# Editing a nanobody against a DUF4928 protein

The nanobody in this study covered a patch of helix and loop on a DUF4928 domain-containing protein from Enterobacteriaceae, where hydrophobic side chains lay beside charged ones. All structures and binding outcomes here were computed, not measured.

Target sequence: MDREGAFQVGTTAFQVTTAPMEKLISHCIKIKRAGYRPVILTLESKVIAARQLADNVGMSELIAIQAAETFIGNNIEEIAIYDGDKIRESLARLIHLL

Starting nanobody: EVQLVESGGGLVQPGGSLRLSCAASGRTSDLKVMAWFRQAPGQEREFVAGIHLEIGHTLYADSVRGRFTNSRDNSKNTLYLQMNSLRAEDTAVYYCAAINSFSGGSVFSASGYDYWGQGTLVTVSS

Folding the sequences together gives this model.
């Protein structure tokens, strides 16, 4: 699996990658089947490619794809309050590459 | 080794309803998507509606959204297309199609599909 990390907040399962690939989309289908909401966090430069991969398999409405930079900025307080260790580990590799 | 057999086509007046069926048989356990395409004379096959079998997510072309409904009988491997509020522009041969393996094509394009039925004609005419 081409994934740098993963973490879960409530029913949302975040998949963190620098290189989105079809295997990750297939994994997100399994996450959705299990009743969770899949979200891919990736580099801003990879967001369009990730959306195209999801669209090709008809999953663009069910898989959210976000730039990690935007996610960190929008969610910094929630990350700090509730469960920072796994989230910070997953995101640290992406932040380092920025 | 998957066979798809459509049924339910026919002649119907504008505003009418029709239900198409597609029975899948053979090695169906690995199918990922089943869909309906349609082809009017002189046109290419166009996507109408589909269902992602693993999760039950339905997909619709904008031209049919709100009028057509995909559904599935899991126990029979049968895909249904309920067509309501039919219009003359819905006249076409309707094909059932299925994807066994995603191979880089789009689920919205005929070239992405591995298996095809023979087609069933729907004519909407007053």
């Amino acid at each position: 699996m081409d994934r740098e990390g993963a973490f879960q907040v409530g029913t949302t399962a975040f998949q963190v990658t620098t290189a989105p690939m079809e295997k990750l989309i297939s994994h997100c289908i399994k996450i959705k089947r299990a009743g969770y909401r899949p979200v891919i966090l990736t580099l801003e430069s990879k967001v369009i490619a990730a959306r195209q991969l999801a669209d090709n398999v008809g999953m663009s409405e069910l898989i959210a794809i976000q730039a990690a930079e935007t996610f960190i900025g929008n969610n910094i307080e929630e990350i700090a309050i509730y469960d920072g260790d796994k989230i910070r580990e997953s995101l640290a590799r992406l932040i380092h590459l920025l | 080794e998957v066979q798809l057999v459509e049924s339910g086509g026919g002649l119907v007046q504008p505003g009418g309803s029709l239900r198409l069926s597609c029975a899948a048989s053979g090695r169906t356990s690995d199918l990922k998507v089943m869909a309906w395409f349609r082809q009017a004379p002189g046109q290419e096959r166009e996507f109408v509606a589909g269902i992602h079998l693993e999760i039950g997510h339905t997909l619709y072309a904008d031209s049919v959204r709100g009028r057509f409904t995909n559904s599935r009988d899991n126990s029979k491997n049968t895909l249904y297309l309920q067509m309501n509020s039919l219009r003359a522009e819905d006249t076409a041969v309707y094909y059932c199609a299925a994807i066994n393996s995603f191979s880089g094509g789009s689920v919205f394009s005929a070239s992405g599909y591995d298996y095809w039925g023979q087609g069933t004609l729907v004519t909407v005419s007053s």

Residues are numbered sequentially along each chain, without an antibody numbering scheme. Every edit was made in the nanobody, and each variant was compared with the baseline, the best design up to that point.

## H52→M + V107→M

H52 in CDR2 lay against target I29 and M59, while V107 in CDR3 touched target N56 and V57 and shared a backbone hydrogen bond with N56. The predicted effect on affinity was detrimental. The variant could not be placed reliably, leaving neither methionine individually to blame.

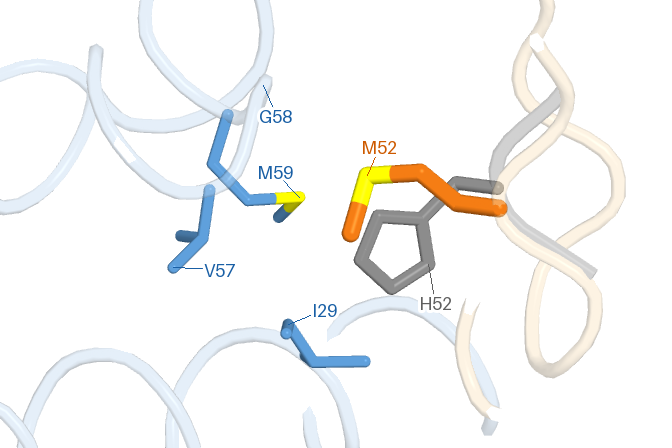
H52→M near target I29, V57, G58 and M59, with the old side chain gray, the new one orange and the target blue. Dashes in these pictures mark polar contacts in a single prediction; only those that persist from model to model count as bonds in the text.

## I55→H + F102→Y

I55 in CDR2 rested against target K32, R33 and M59, and F102 in CDR3 against target V57. The pair made the nanobody a far poorer predicted binder. No dependable pose emerged. Both edits added polarity at hydrophobic contacts, and either could have been responsible.

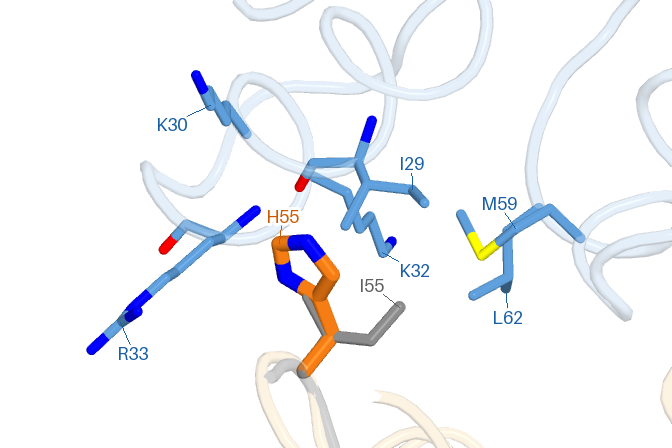
I55→H, laid onto the earlier pose, with target I29, K30, K32, R33, M59 and L62.

## I55→T

Here the isoleucine contacting target K32, R33 and M59 was changed alone. The variant looked like a much worse binder in the model, and its position was uncertain. Threonine keeps the branching but is smaller and more polar, suggesting that the site needed hydrophobic bulk.

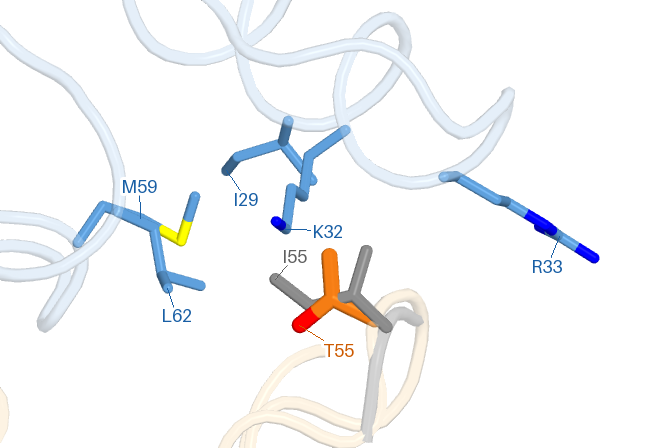
I55→T, laid onto the earlier pose, with target I29, K32, R33, M59 and L62.

## G56→D

G56 in CDR2 had no consistent target contact. The computed effect on affinity was beneficial, and the variant became the baseline. D56 also stayed off the target, but H52 gained target V57, and I55 gained target I29 as E54 lost it. Replacing a flexible glycine may have settled the loop.

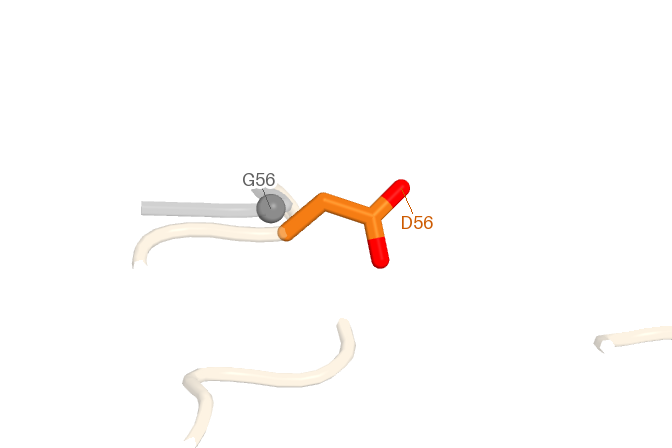
G56→D, with no target residue close enough to draw.

## F108→G

F108 in CDR3 lay against target G58. Removing its ring made the nanobody a far poorer predicted binder, with no trustworthy pose. The ring may have covered exposed target backbone or supported CDR3 itself.

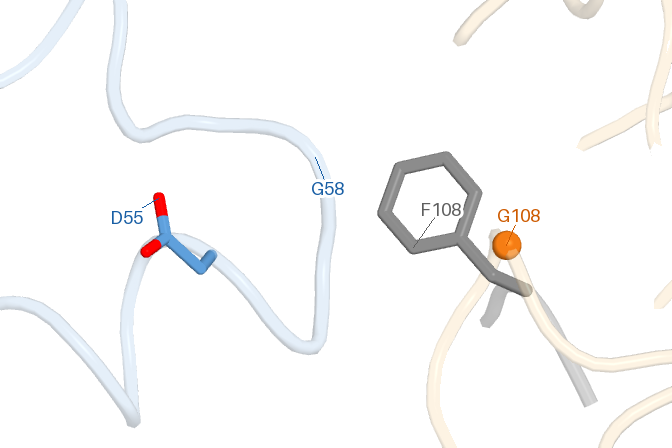
F108→G with target D55 and G58.

## K32→L + V33→F

Neither of these CDR1 residues touched the target consistently. The variant looked like a better binder in the model, and both edits were carried forward. The new side chains made no lasting contact either, although H52 gained a hydrogen bond to the backbone of target G58 and F108 lost contact with that glycine. Any benefit was probably indirect.

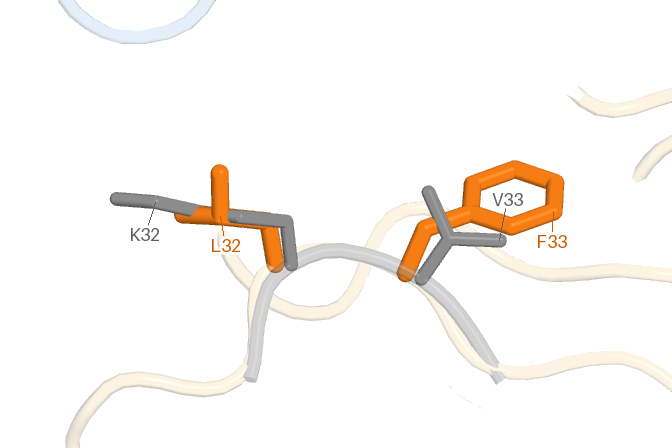
K32→L + V33→F, with no target residue close enough to draw.

## L59→E + V107→W

L59 in CDR2 touched target G58, while V107 touched target V57 and bonded to the backbone of target N56. The predicted effect on affinity was strongly detrimental. Both replacements kept those contacts, and F102 even gained target E22 and S26, but H52 lost its bond to G58. Added charge or bulk may have been costly, though the contacts did not explain so large a drop.

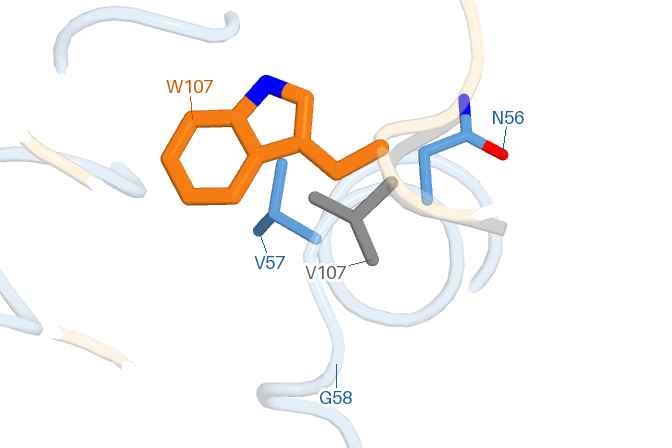
V107→W with target N56, V57 and G58.

## F33→V + H52→N

F33 had no regular target contact, whereas H52 lay against target V57 and M59 and hydrogen-bonded to the backbone of V57 and G58. The pair made the nanobody a much poorer predicted binder. N52 only grazed target I29 and M59 and made neither bond. That loss was a plausible cause, but reverting position 33 could also have contributed.

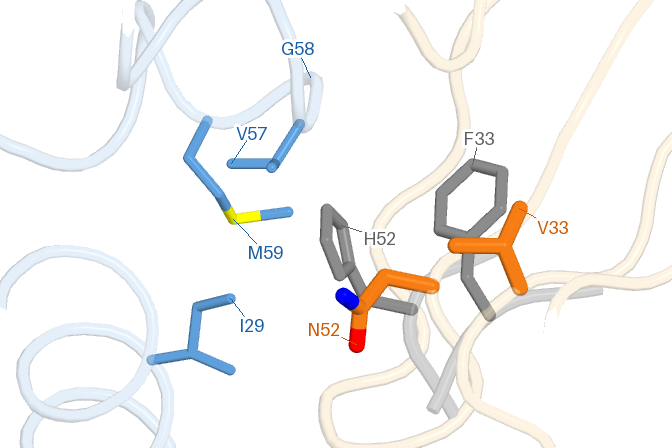
F33→V + H52→N with target I29, V57, G58 and M59.

## L59→F

L59, beside target G58, was now edited alone. The variant looked like a far worse binder in the model and had no reliable placement. Since phenylalanine is also hydrophobic, size or shape probably mattered here.

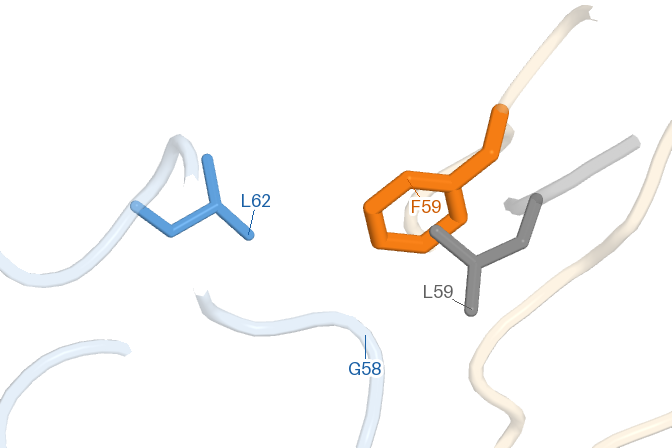
L59→F with target G58 and L62.

## E54→R

E54 in CDR2 only brushed target I29, K30 and R33 in this baseline, though it had originally formed a salt bridge with R33. The expected effect on affinity was strongly detrimental. R54 made a backbone hydrogen bond to R33 but brought two positive charges together, and H52 lost both backbone bonds. Repulsion was the likely cause.

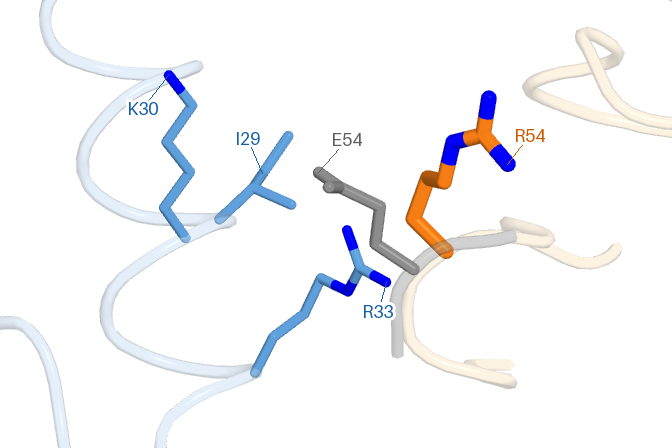
E54→R with target I29, K30 and R33.

## H52→L

This single edit replaced the histidine that touched target V57 and M59 and bonded to the backbone of V57 and G58. It made the nanobody a poorer predicted binder. L52 met target I29 and M59, but its side chain could not form hydrogen bonds. With the methionine and asparagine variants, this suggested a need for both histidine's shape and its polarity.

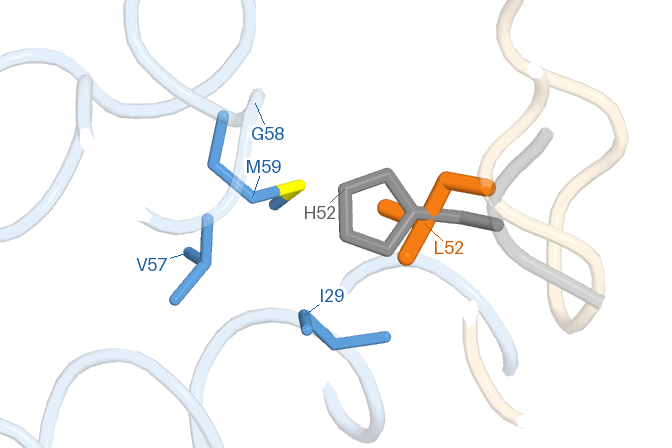
H52→L with target I29, V57, G58 and M59.

## S103→E + S106→K

In CDR3, S103 skimmed target E22 and S106 touched target N56. The variant looked neither better nor worse as a modelled binder, so the baseline stood. Both new residues kept their predecessors' contacts, and neither formed a salt bridge with the target.

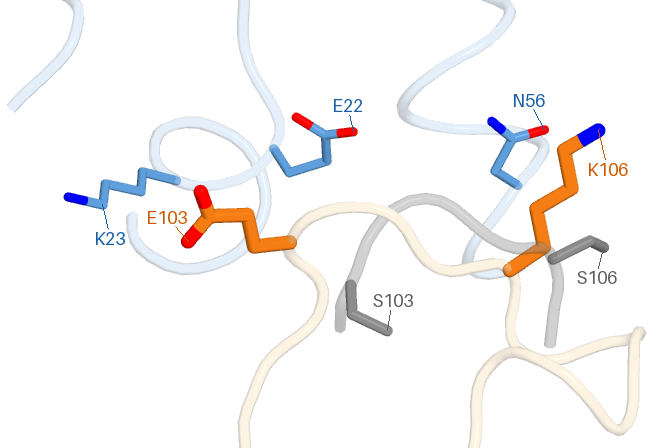
S103→E + S106→K with target E22, K23 and N56.

## S103→K

The serine at the margin of target E22 was next given a positive charge. No effect on affinity was expected, and the edit was not kept. K103 made no persistent contact. Tolerance of either charge suggested that this position faced mostly solvent.

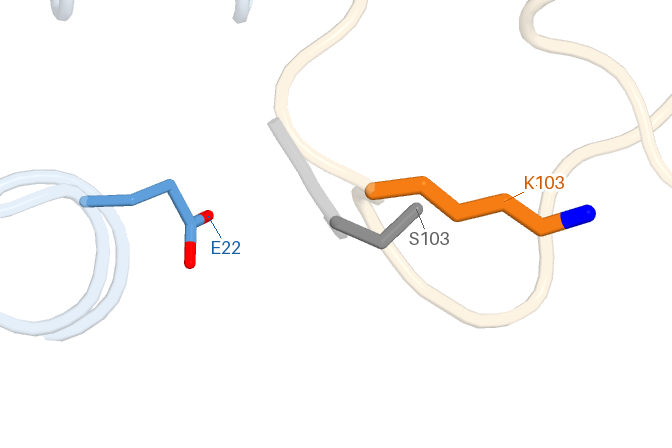
S103→K with target E22.

## H57→Y + F102→Y

H57 in CDR2 touched target L62, and F102 touched target V57. The two tyrosines made the nanobody a better predicted binder and entered the baseline. Y57 covered target M59 as well as L62, while Y102 reached target S26, I29 and V57. Broader coverage probably outweighed the loss of H52's bond to target G58 and G104's to target E22, though neither edit could be credited alone. The result also made I55→H the likelier liability in the earlier pairing with F102→Y.

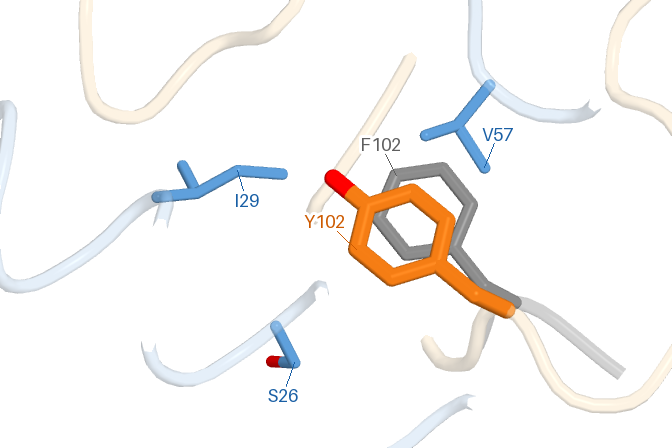
F102→Y with target S26, I29 and V57.

## Y57→R + S106→R

Y57 lay across target M59 and L62, and S106 now both touched target N56 and hydrogen-bonded to its backbone. The variant looked like a far worse binder in the model. R57 gained a salt bridge with target E61 and a bond to the backbone of G58, but left M59. R106 lost the serine's bond, and E54 lost a salt bridge with target K30. The new polar contacts apparently could not repay these losses.

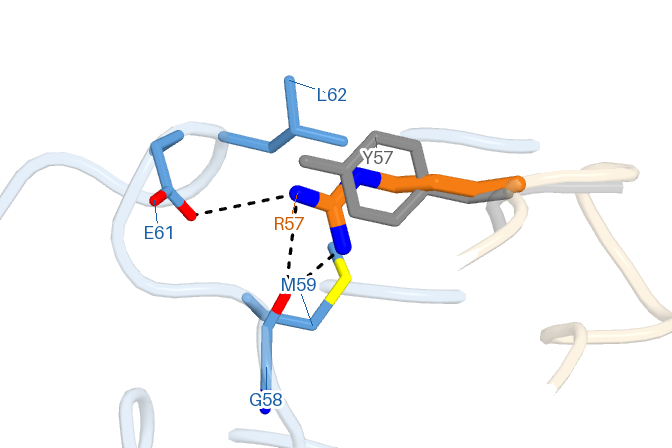
Y57→R with target G58, M59, E61 and L62.

## L32→T + S106→L

Nanobody L32 had no sustained target contact, while S106 bonded to the backbone of target N56. The predicted effect on affinity was strongly detrimental. L106 still touched N56 without the bond, E54 lost target I29, and Y102 lost target V57. The serine's bond may have become important, since lysine had been tolerated before it appeared, but L32→T could also have disturbed the loops.

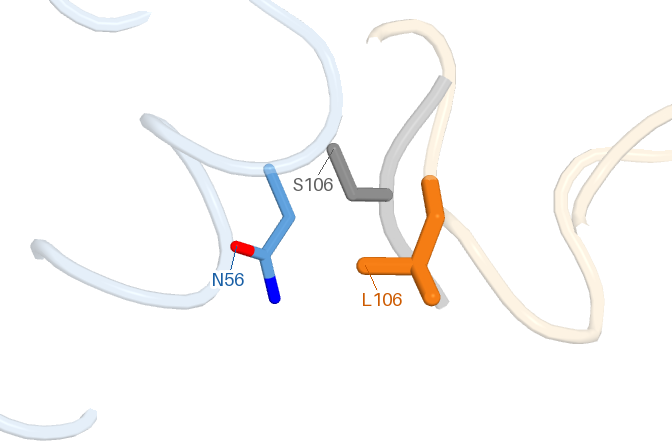
S106→L with target N56.

## F108→Y

F108 again rested against target G58. Adding a hydroxyl left the nanobody an equivalent predicted binder, and the baseline was retained. Y108 made the same contact. Set beside F108→G, this suggested that the ring was what mattered.

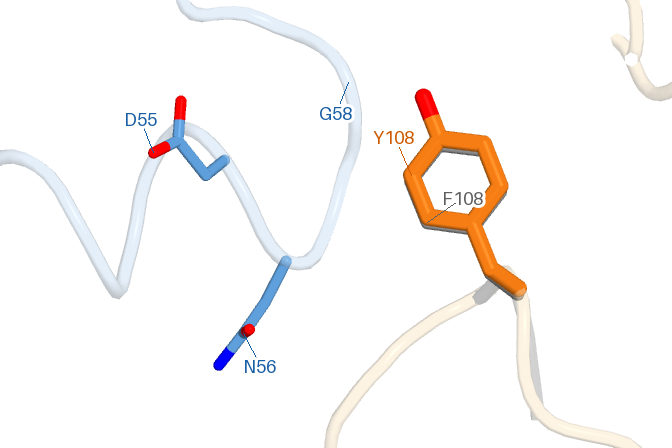
F108→Y with target D55, N56 and G58.

## What the target wants from a binder

The best design carried K32→L + V33→F + G56→D + H57→Y + F102→Y. It was predicted to bind far better than the starting nanobody, although its modelled interface was only moderately certain.

Final sequence: EVQLVESGGGLVQPGGSLRLSCAASGRTSDLLFMAWFRQAPGQEREFVAGIHLEIDYTLYADSVRGRFTNSRDNSKNTLYLQMNSLRAEDTAVYYCAAINSYSGGSVFSASGYDYWGQGTLVTVSS

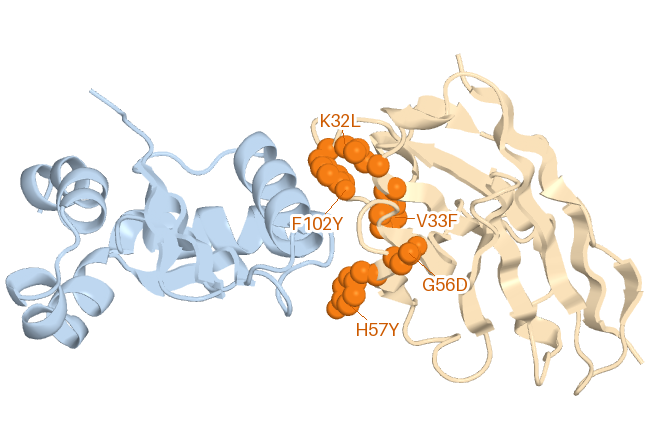
The final complex, with the target pale blue, the nanobody pale orange and side chains that differ from the start as orange spheres.

The predictions favored covering target I29, V57, M59 and L62 with hydrophobic or aromatic side chains, supplied by nanobody I55, Y57, Y102 and V107. Leucine at 59 and an aromatic ring at 108 suited target G58. Polar contacts came from H52 bonding to the backbone of target V57, S106 and the V107 backbone bonding to target N56, and acidic E54 pairing with target K30 and R33. Away from the contacts, the models favored D56 and the L32 and F33 pair, while position 103 accepted either charge.

The predictions argued against a positive charge at 54, polar residues at 55, phenylalanine at 59, losing the ring at 108 and replacing H52. Arginine at 57, larger residues at 107 and replacements that removed the S106 hydrogen bond also fared poorly, but only in paired edits, so those cautions were less certain.